# Mutating an antibody against a Thermococcus AsnC/Lrp protein

The target is the transcription regulator AsnC/Lrp ligand binding domain-containing protein from Thermococcus.

Target sequence: MKSILLIRGFRGCEKFIDYYLKIHSFPKEIFLVEGEYNIIAEIEYEDYESFKKLVSELCKLHEVSKITILNVKNLS

Starting antibody Fv, numbered sequentially along each of its heavy and light chains: VH: EVQLQESGPGLAKPSQTLSLTCSVTGSSITSDYWNWIRKFPGNKLEYMGYISSSGNTYYNPSLKSQISITRDTSKNHYYLQLNSVTTEDTATYYCAREIITQMSFDVWGTGTTVTVSS VL: DIVLTQSPASLPVSLGQRATISCRASKSVTRLGTSFLHWYQQKPGQPPKPLIYLASKLASGVPARFSGSGSGTDFTLNIHPVEEEDAATYYCQHSFSAPETFGGGTKLEIK

Co-folded model of the target and the binder:
């Protein structure tokens, strides 16, 4: 399963997100973007409950103000 | 084994731009986080900023209009630029690697001392 | 910004005794059971050396006579038994939020 997180946060929030992704051993790519959001994280996972826990932890970071989840539809 | 080494001018005059180099061996700067930290006379440490594995930067707000951190991935070097220095910028400057799963500075360079005086 | 206050500023200690160094944060540096508080040792003419990360975990190559404890706002570095090579300045540092900050240092002296 794959999801995309759209994250709005303060400058430097990438490091804190990277910490939690690494601690939970999620395969991921992180992109800095301009617009309503400033970080995009592409996350692969086997278990939806573990993914939900990760997002809950990310939402508690002081540097993060908003997270929107896009679930990737597998077309192949 | 990972090693970091700072290099720079040793002496600068007020209002000049200070430019320092960190040379990294034993690890690629396209992994982990790469930081600058300085130690003032009187032994106070100040965190300055980082450049990430993907090239993103963070600067301490206390330095935001002065500081720039860049890199050259082909040389495996990263750089500190500090604009419009004053005598208060006299310090020993360290580069340091940060391992994200520890969120701490696990390898430091030997430091380079910069004196800013007229 | 989170202020880290170390005590004492200077700590004379006899060989073989216990040294206890305190670091107090102006705000909690603990989130979800993890404390983002670290300890470094610095000897004159040398860079800082990592000792303890995440409050209590020993950095690579650090002897077991060093230990860290605490959570929230109150943290302690212990050295027991103190050896001659431990004469140095010790710093705490947090990575809980941006910007990261350091404590003012504690100078350990062998009597």
């Amino acid at each position: 399963m794959k999801s995309i997180l759209l994250i709005r946060g303060f400058r430097g929030c990438e490091k804190f997100i990277d910490y939690y992704l690494k601690i939970h051993s999620f395969p991921k790519e992180i992109f800095l973007v301009e617009g309503e959001y400033n970080i995009i994280a592409e996350i692969e996972y086997e278990d939806y409950e573990s993914f939900k826990k990760l997002v809950s932890e990310l939402c508690k970071l002081h540097e993060v103000s908003k997270i929107t989840i896009l679930n990737v539809k597998n077309l192949s | 084994e990972v090693q970091l080494q700072e290099s720079g001018p040793g002496l600068a005059k007020p209002s000049q731009t200070l430019s320092l180099t960190c040379s990294v061996t034993g690890s690629s700067i396209t992994s982990d986080y790469w930081n600058w930290i300085r130690k003032f006379p009187g032994n106070k440490l100040e965190y300055m900023g980082y450049i990430s594995s993907s090239g993103n930067t963070y600067y301490n707000p206390s330095l935001k209009s002065q500081i720039s951190i860049t890199r050259d991935t082909s040389k495996n070097h990263y750089y500190l630029q500090l604009n419009s220095v004053t005598t208060e910028d006299t310090a020993t400057y360290y580069c340091a690697r940060e391992i994200i799963t520890q969120m701490s500075f696990d390898v430091w360079g030997t430091g380079t001392t910069v004196t800013v005086s007229s | 910004d989170i202020v880290l206050t170390q005590s004492p500023a200077s700590l004379p200690v006899s060989l073989g005794q216990r040294a206890t160094i305190s670091c107090r944060a102006s705000k909690s540096v603990t989130r979800l059971g993890t404390s983002f508080l670290h300890w470094y040792q610095q000897k004159p003419g040398q860079p800082p050396k990592p000792l303890i990360y995440l409050a209590s975990k020993l950095a690579s190559g650090v002897p077991a006579r060093f230990s860290g404890s605490g959570s929230g706002t109150d943290f302690t570095l212990n050295i027991h038994p103190v050896e001659e090579e431990d004469a140095a300045t010790y710093y705490c540092q947090h990575s809980f939020s941006a910007p990261e900050t350091f404590g003012g240092g504690t100078k350990l002296e062998i009597k």

All structures and effects on binding here are a prediction model's presumably reasonable guesses, not measurements.

## Mutant 1

The heavy chain changes S to K at position 54, E to A at 98 and T to Y at 101. Predicted binding is greatly reduced, so the starting design remains the current lead. The mutant has no reliable placement on the target. Losing heavy E98's salt bridge to target K15 is a plausible cause, though the three mutations cannot be separated.

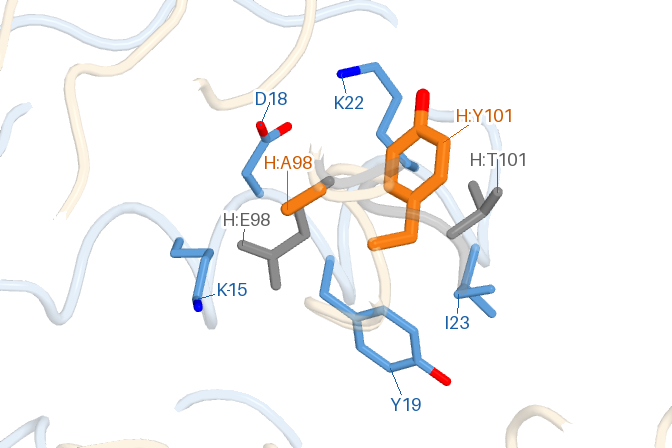
Heavy T101Y and E98A overlaid on the earlier pose near target K15 and I23, with old side chains gray, new ones orange and target residues blue. Dashes in these pictures mark polar contacts in a single prediction; the discussion ignores those that don't recur across predictions.

## Mutant 2

With heavy I to W at position 100, heavy M to F at 103 and light F to V at 96, the antibody is predicted to bind much more weakly. No dependable complex emerges. Heavy I100 and M103 both rest against target K15 and Y19 in the current lead, where rigid rings may not fit.

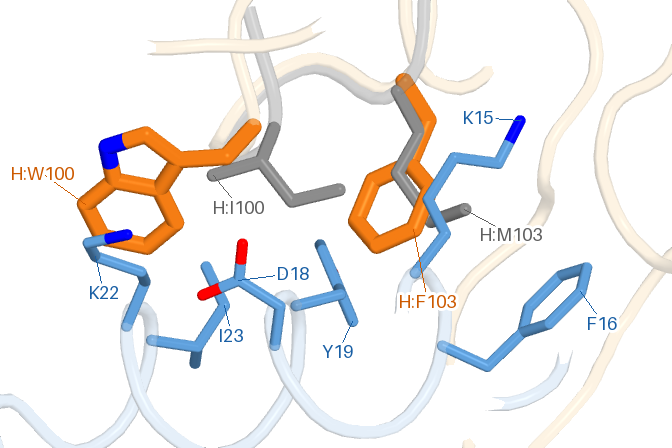
Heavy I100W and M103F overlaid on the earlier pose near target K15, F16 and Y19.

## Mutant 3

Next come heavy Y to W at position 50, light L to F at 32 and light E to A at 100. Predicted binding is improved, and all three enter the current lead.

Heavy W50 in CDR-H2 extends contact from target K15 to G12 and E14. Light F32 in CDR-L1 keeps target E57 and K60 and adds Y20. These broader surfaces apparently outweigh losing light E100's salt bridge to target K15.

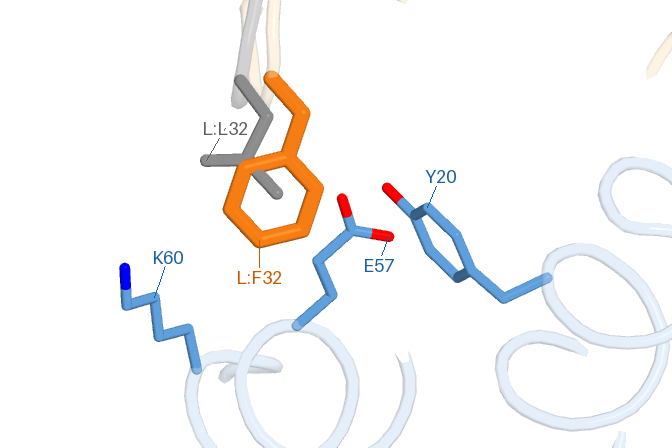
Light L32F beside target Y20, E57 and K60.

## Mutant 4

Heavy E to A at position 98, heavy T to V at 101 and light F to L at 32 sharply reduce predicted binding. The pose becomes uncertain. Both mutants lacking heavy E98 have now fared badly, suggesting that its charge pairing with target K15 matters, although removing the light F32 ring may contribute.

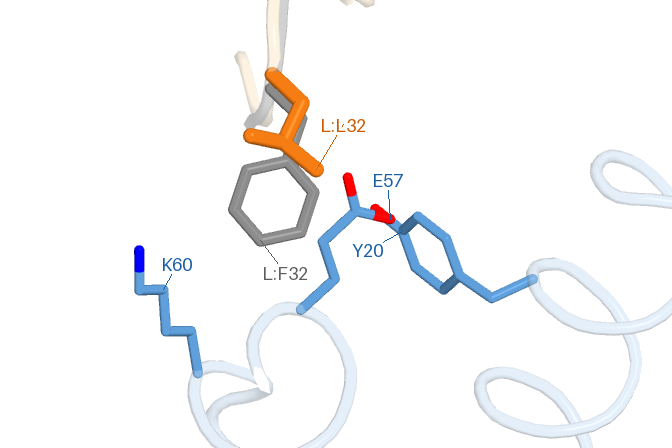
Light F32L overlaid on the earlier pose near target Y20, E57 and K60.

## Mutant 5

The light chain takes F to Y at position 36, S to F at 95 and F to Y at 96. Predicted binding is essentially unchanged, and the current lead stays. Light Y36 adds a hydrogen bond to target Y19, and light F95 meets target K15 and F16. However, light 96 loses target H62, and light A98 loses its backbone bond to target E63. The effects may cancel.

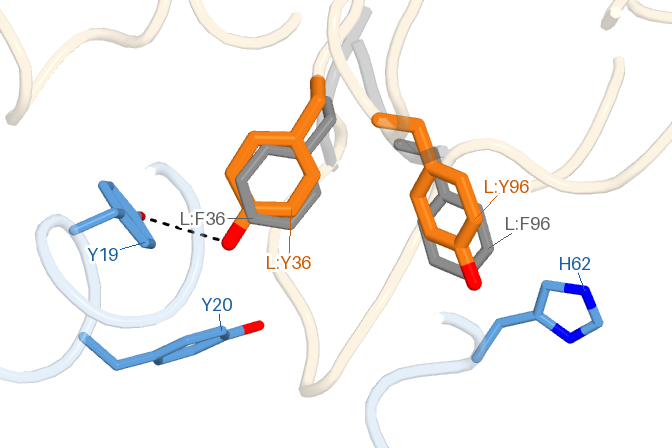
Light F36Y and F96Y with target Y19, Y20 and H62.

## Mutant 6

This mutant combines heavy I to W at position 100, light F to H at 32 and light S to Y at 95. Predicted binding drops steeply, with no trustworthy pose. As in mutant 2, tryptophan may crowd the target helix where heavy I100 touches target K15, D18, Y19 and K22.

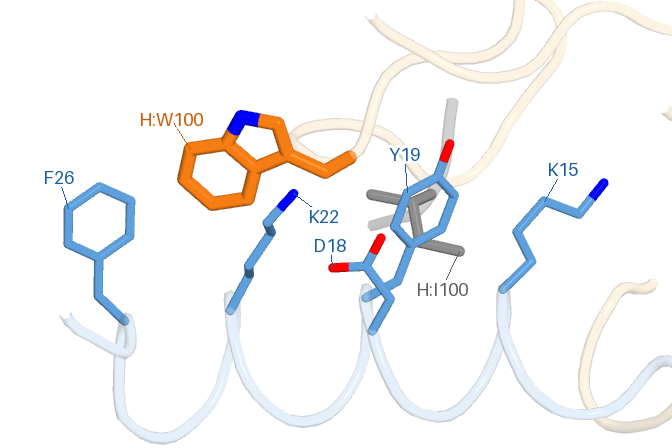
Heavy I100W among target K15, D18, Y19 and K22.

## Mutant 7

Heavy Y to I at position 33, W to E at 50 and I to Y at 100 give far weaker predicted binding. The new contacts are uncertain, but isoleucine cannot reproduce heavy Y33's hydrogen bond to target D18, and heavy E50 could repel target E14.

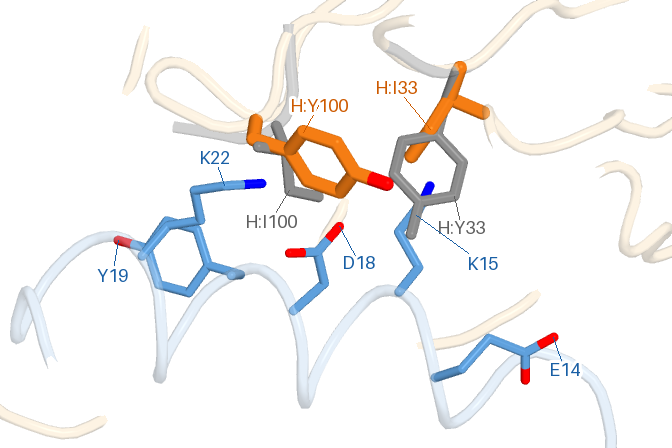
Heavy I100Y and Y33I overlaid on the earlier pose near target K15, D18 and Y19.

## Mutant 8

The mutations are heavy S to R at position 54, heavy Y to F at 58 and light F to S at 96. The mutant is predicted to bind more tightly and becomes the current lead.

Heavy S54 only grazes target L32, whereas arginine forms salt bridges with target E14 and D18 and lies against I30 and L32. Its long, positively tipped side chain suits acids beside a hydrophobic patch and may explain the gain, though it is not tested alone. Heavy F58 adds contact with target R11, and heavy S52 gains a hydrogen bond to target E14, while light S96 gives up target H62.

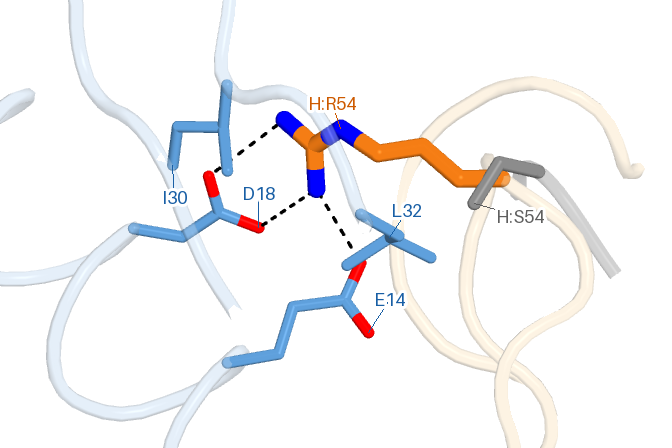
Heavy S54R with target E14, D18, I30 and L32.

## Mutant 9

Heavy CDR-H3 changes I to M at position 100, T to N at 101 and M to W at 103. Predicted binding is greatly reduced. Heavy 100 and 103 keep only target Y19, between them losing K15, F16, D18 and K22, while heavy N101 just brushes target K22. The loop seems to lose its fit along the helix.

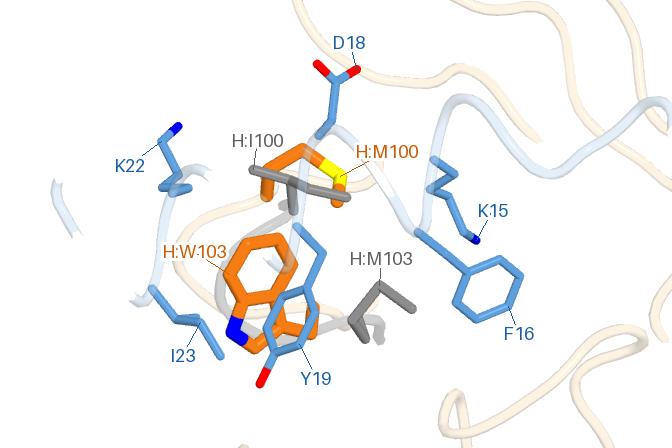
Heavy I100M and M103W near target K15, F16, Y19 and K22.

## Mutant 10

Heavy N to I at position 56, light F to M at 32 and light A to E at 98 reduce predicted binding. Target E14 loses hydrogen bonds from heavy 56 and S52, and light M32 trades target K60 for L61. A new salt bridge from light E98 to target K15 apparently cannot compensate.

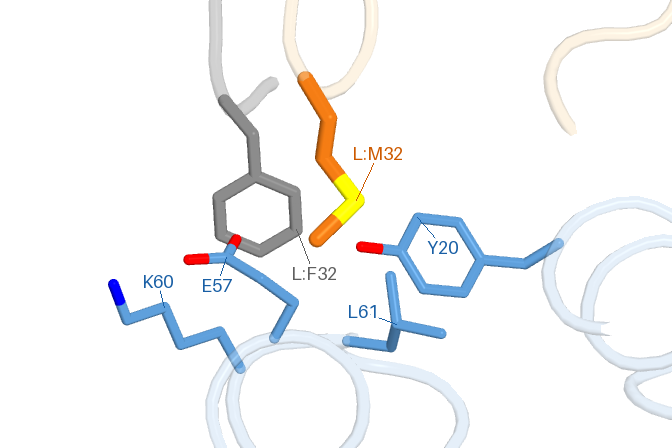
Light F32M beside target Y20, E57, K60 and L61.

## Mutant 11

With heavy Y to E at position 33, R to Y at 54 and M to W at 103, predicted binding is far weaker. No convincing pose remains. One likely problem is charge: a positive side chain disappears and a negative one arrives beside target E14 and D18.

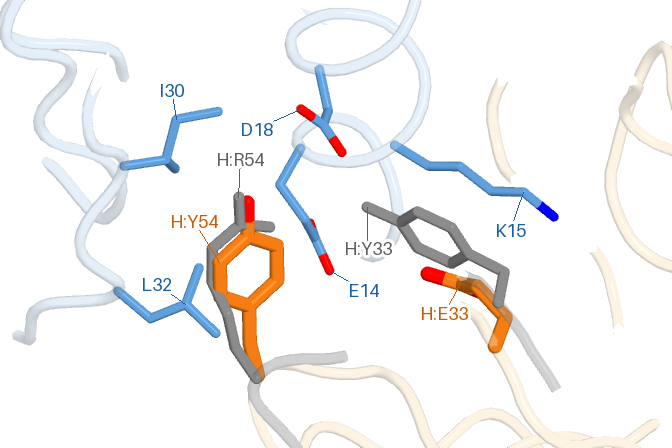
Heavy R54Y and Y33E near target E14, D18 and L32.

## Mutant 12

Here heavy N to Y at position 56 joins heavy I to V at 100 and light F to N at 32. Predicted binding is reduced. Heavy Y56 bonds to the backbone of target L32 instead of to E14, the shorter heavy V100 loses target K15, and light N32 only skims target Y20, E57 and K60. Any of these could contribute.

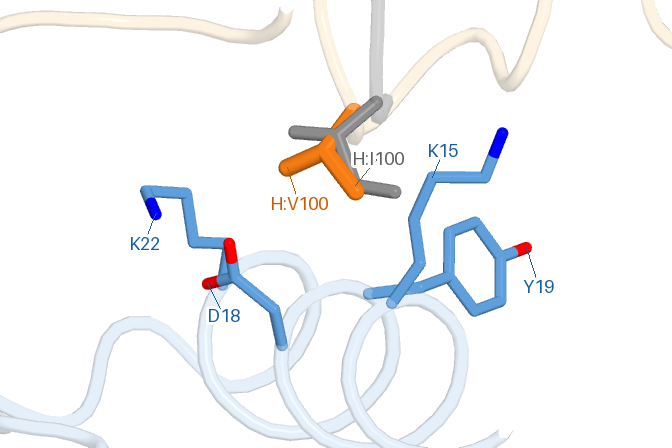
Heavy I100V with target K15, D18, Y19 and K22.

## Mutant 13

A mutant carrying heavy N to S at position 56, heavy I to V at 100 and light R to W at 31 is predicted to bind more weakly. Heavy S56 keeps its bond to target E14 but loses L32, heavy V100 again misses target K15, and light 31 stays marginal. The shorter side chains probably cost useful packing.

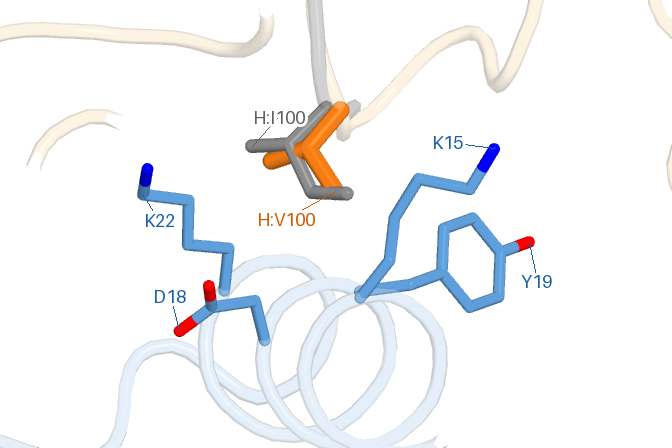
Heavy I100V beside target K15, D18, Y19 and K22.

## Mutant 14

Heavy Y to E at position 33, light F to R at 32 and light F to L at 36 greatly reduce predicted binding. The antibody cannot be placed confidently. Three interface rings disappear at once, and heavy E33 may again repel target E14 and D18.

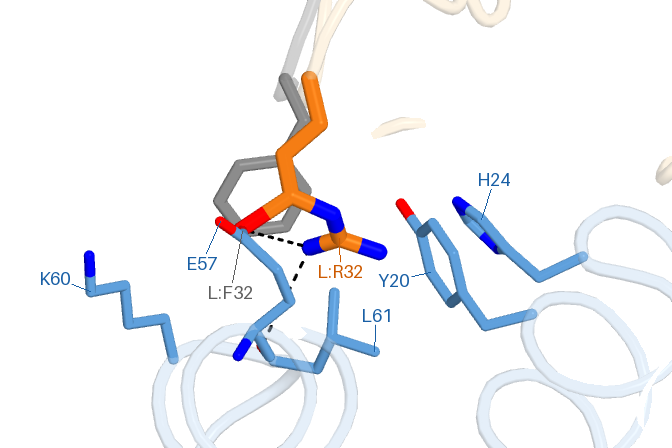
Light F32R near target Y20, E57 and K60.

## Mutant 15

The light chain changes R to Q at position 31, S to R at 97 and P to R at 99. Predicted binding is improved, and the current lead takes all three. Light R97 in CDR-L3 replaces glancing contacts with packing and a hydrogen bond to target H62, the most visible explanation. Light Q31 stays peripheral and light R99 has no stable partner, so contacts leave their roles unclear.

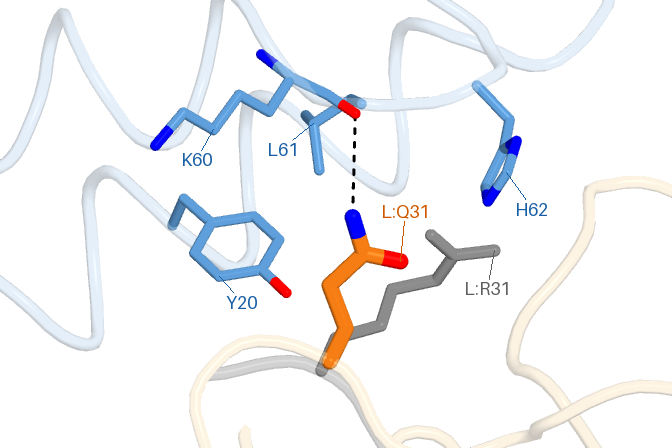
Light R31Q with target Y20, K60, L61 and H62.

## Mutant 16

After heavy Y to W at position 33, heavy R to G at 54 and light S to G at 96, predicted binding is much weaker. Heavy W33 preserves the tyrosine's contacts, and light 96 remains marginal. Heavy G54, however, loses both salt bridges and its packing, and heavy S52 no longer bonds to target E14. This points to the missing arginine.

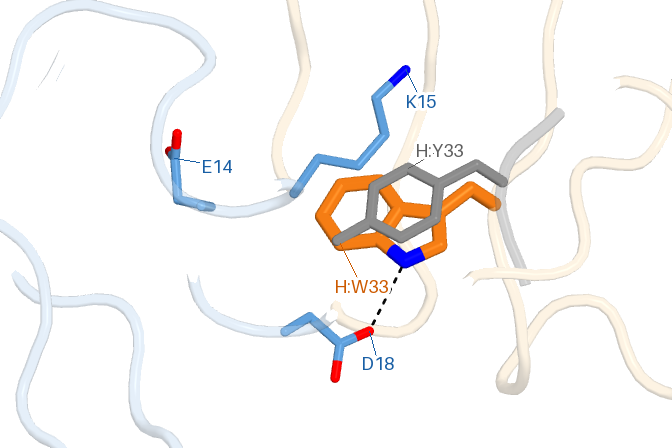
Heavy Y33W beside target E14, K15 and D18.

## What the predictions favor

The best design is mutant 15, which also carries the mutations of mutants 3 and 8. It is predicted to bind far more tightly than the start.

Final sequence: VH: EVQLQESGPGLAKPSQTLSLTCSVTGSSITSDYWNWIRKFPGNKLEYMGWISSRGNTFYNPSLKSQISITRDTSKNHYYLQLNSVTTEDTATYYCAREIITQMSFDVWGTGTTVTVSS VL: DIVLTQSPASLPVSLGQRATISCRASKSVTQFGTSFLHWYQQKPGQPPKPLIYLASKLASGVPARFSGSGSGTDFTLNIHPVEEEDAATYYCQHSSRARATFGGGTKLEIK

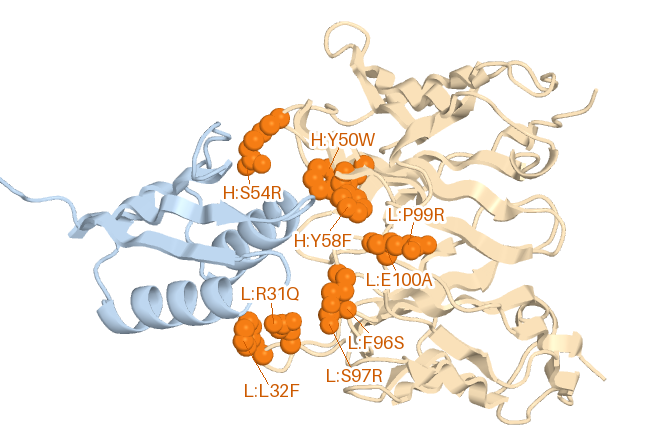
The final complex, with the target pale blue, the antibody pale orange and side chains that differ from the start as orange spheres.

The predictions favor positive charge and hydrogen bond donors around target E14 and D18, supplied by heavy R54, Y33, S52 and N56, and an acid, heavy E98, opposite target K15. Along the same helix, they favor medium-sized hydrophobic side chains at heavy I100 and M103. Aromatic rings flank this core: heavy W50 and F58 near target G12, light F36 on target Y19, and light F32 on target Y20, E57 and K60. Light R97 and the light A98 backbone add hydrogen bonds to target H62 and E63.

Because the mutations come in threes, single-position lessons are inferences. With that caution, the predictions argue against shortening or enlarging heavy I100, putting rings at heavy 103 or acids at heavy 33 or 50, and giving up heavy R54, N56, E98 or light F32.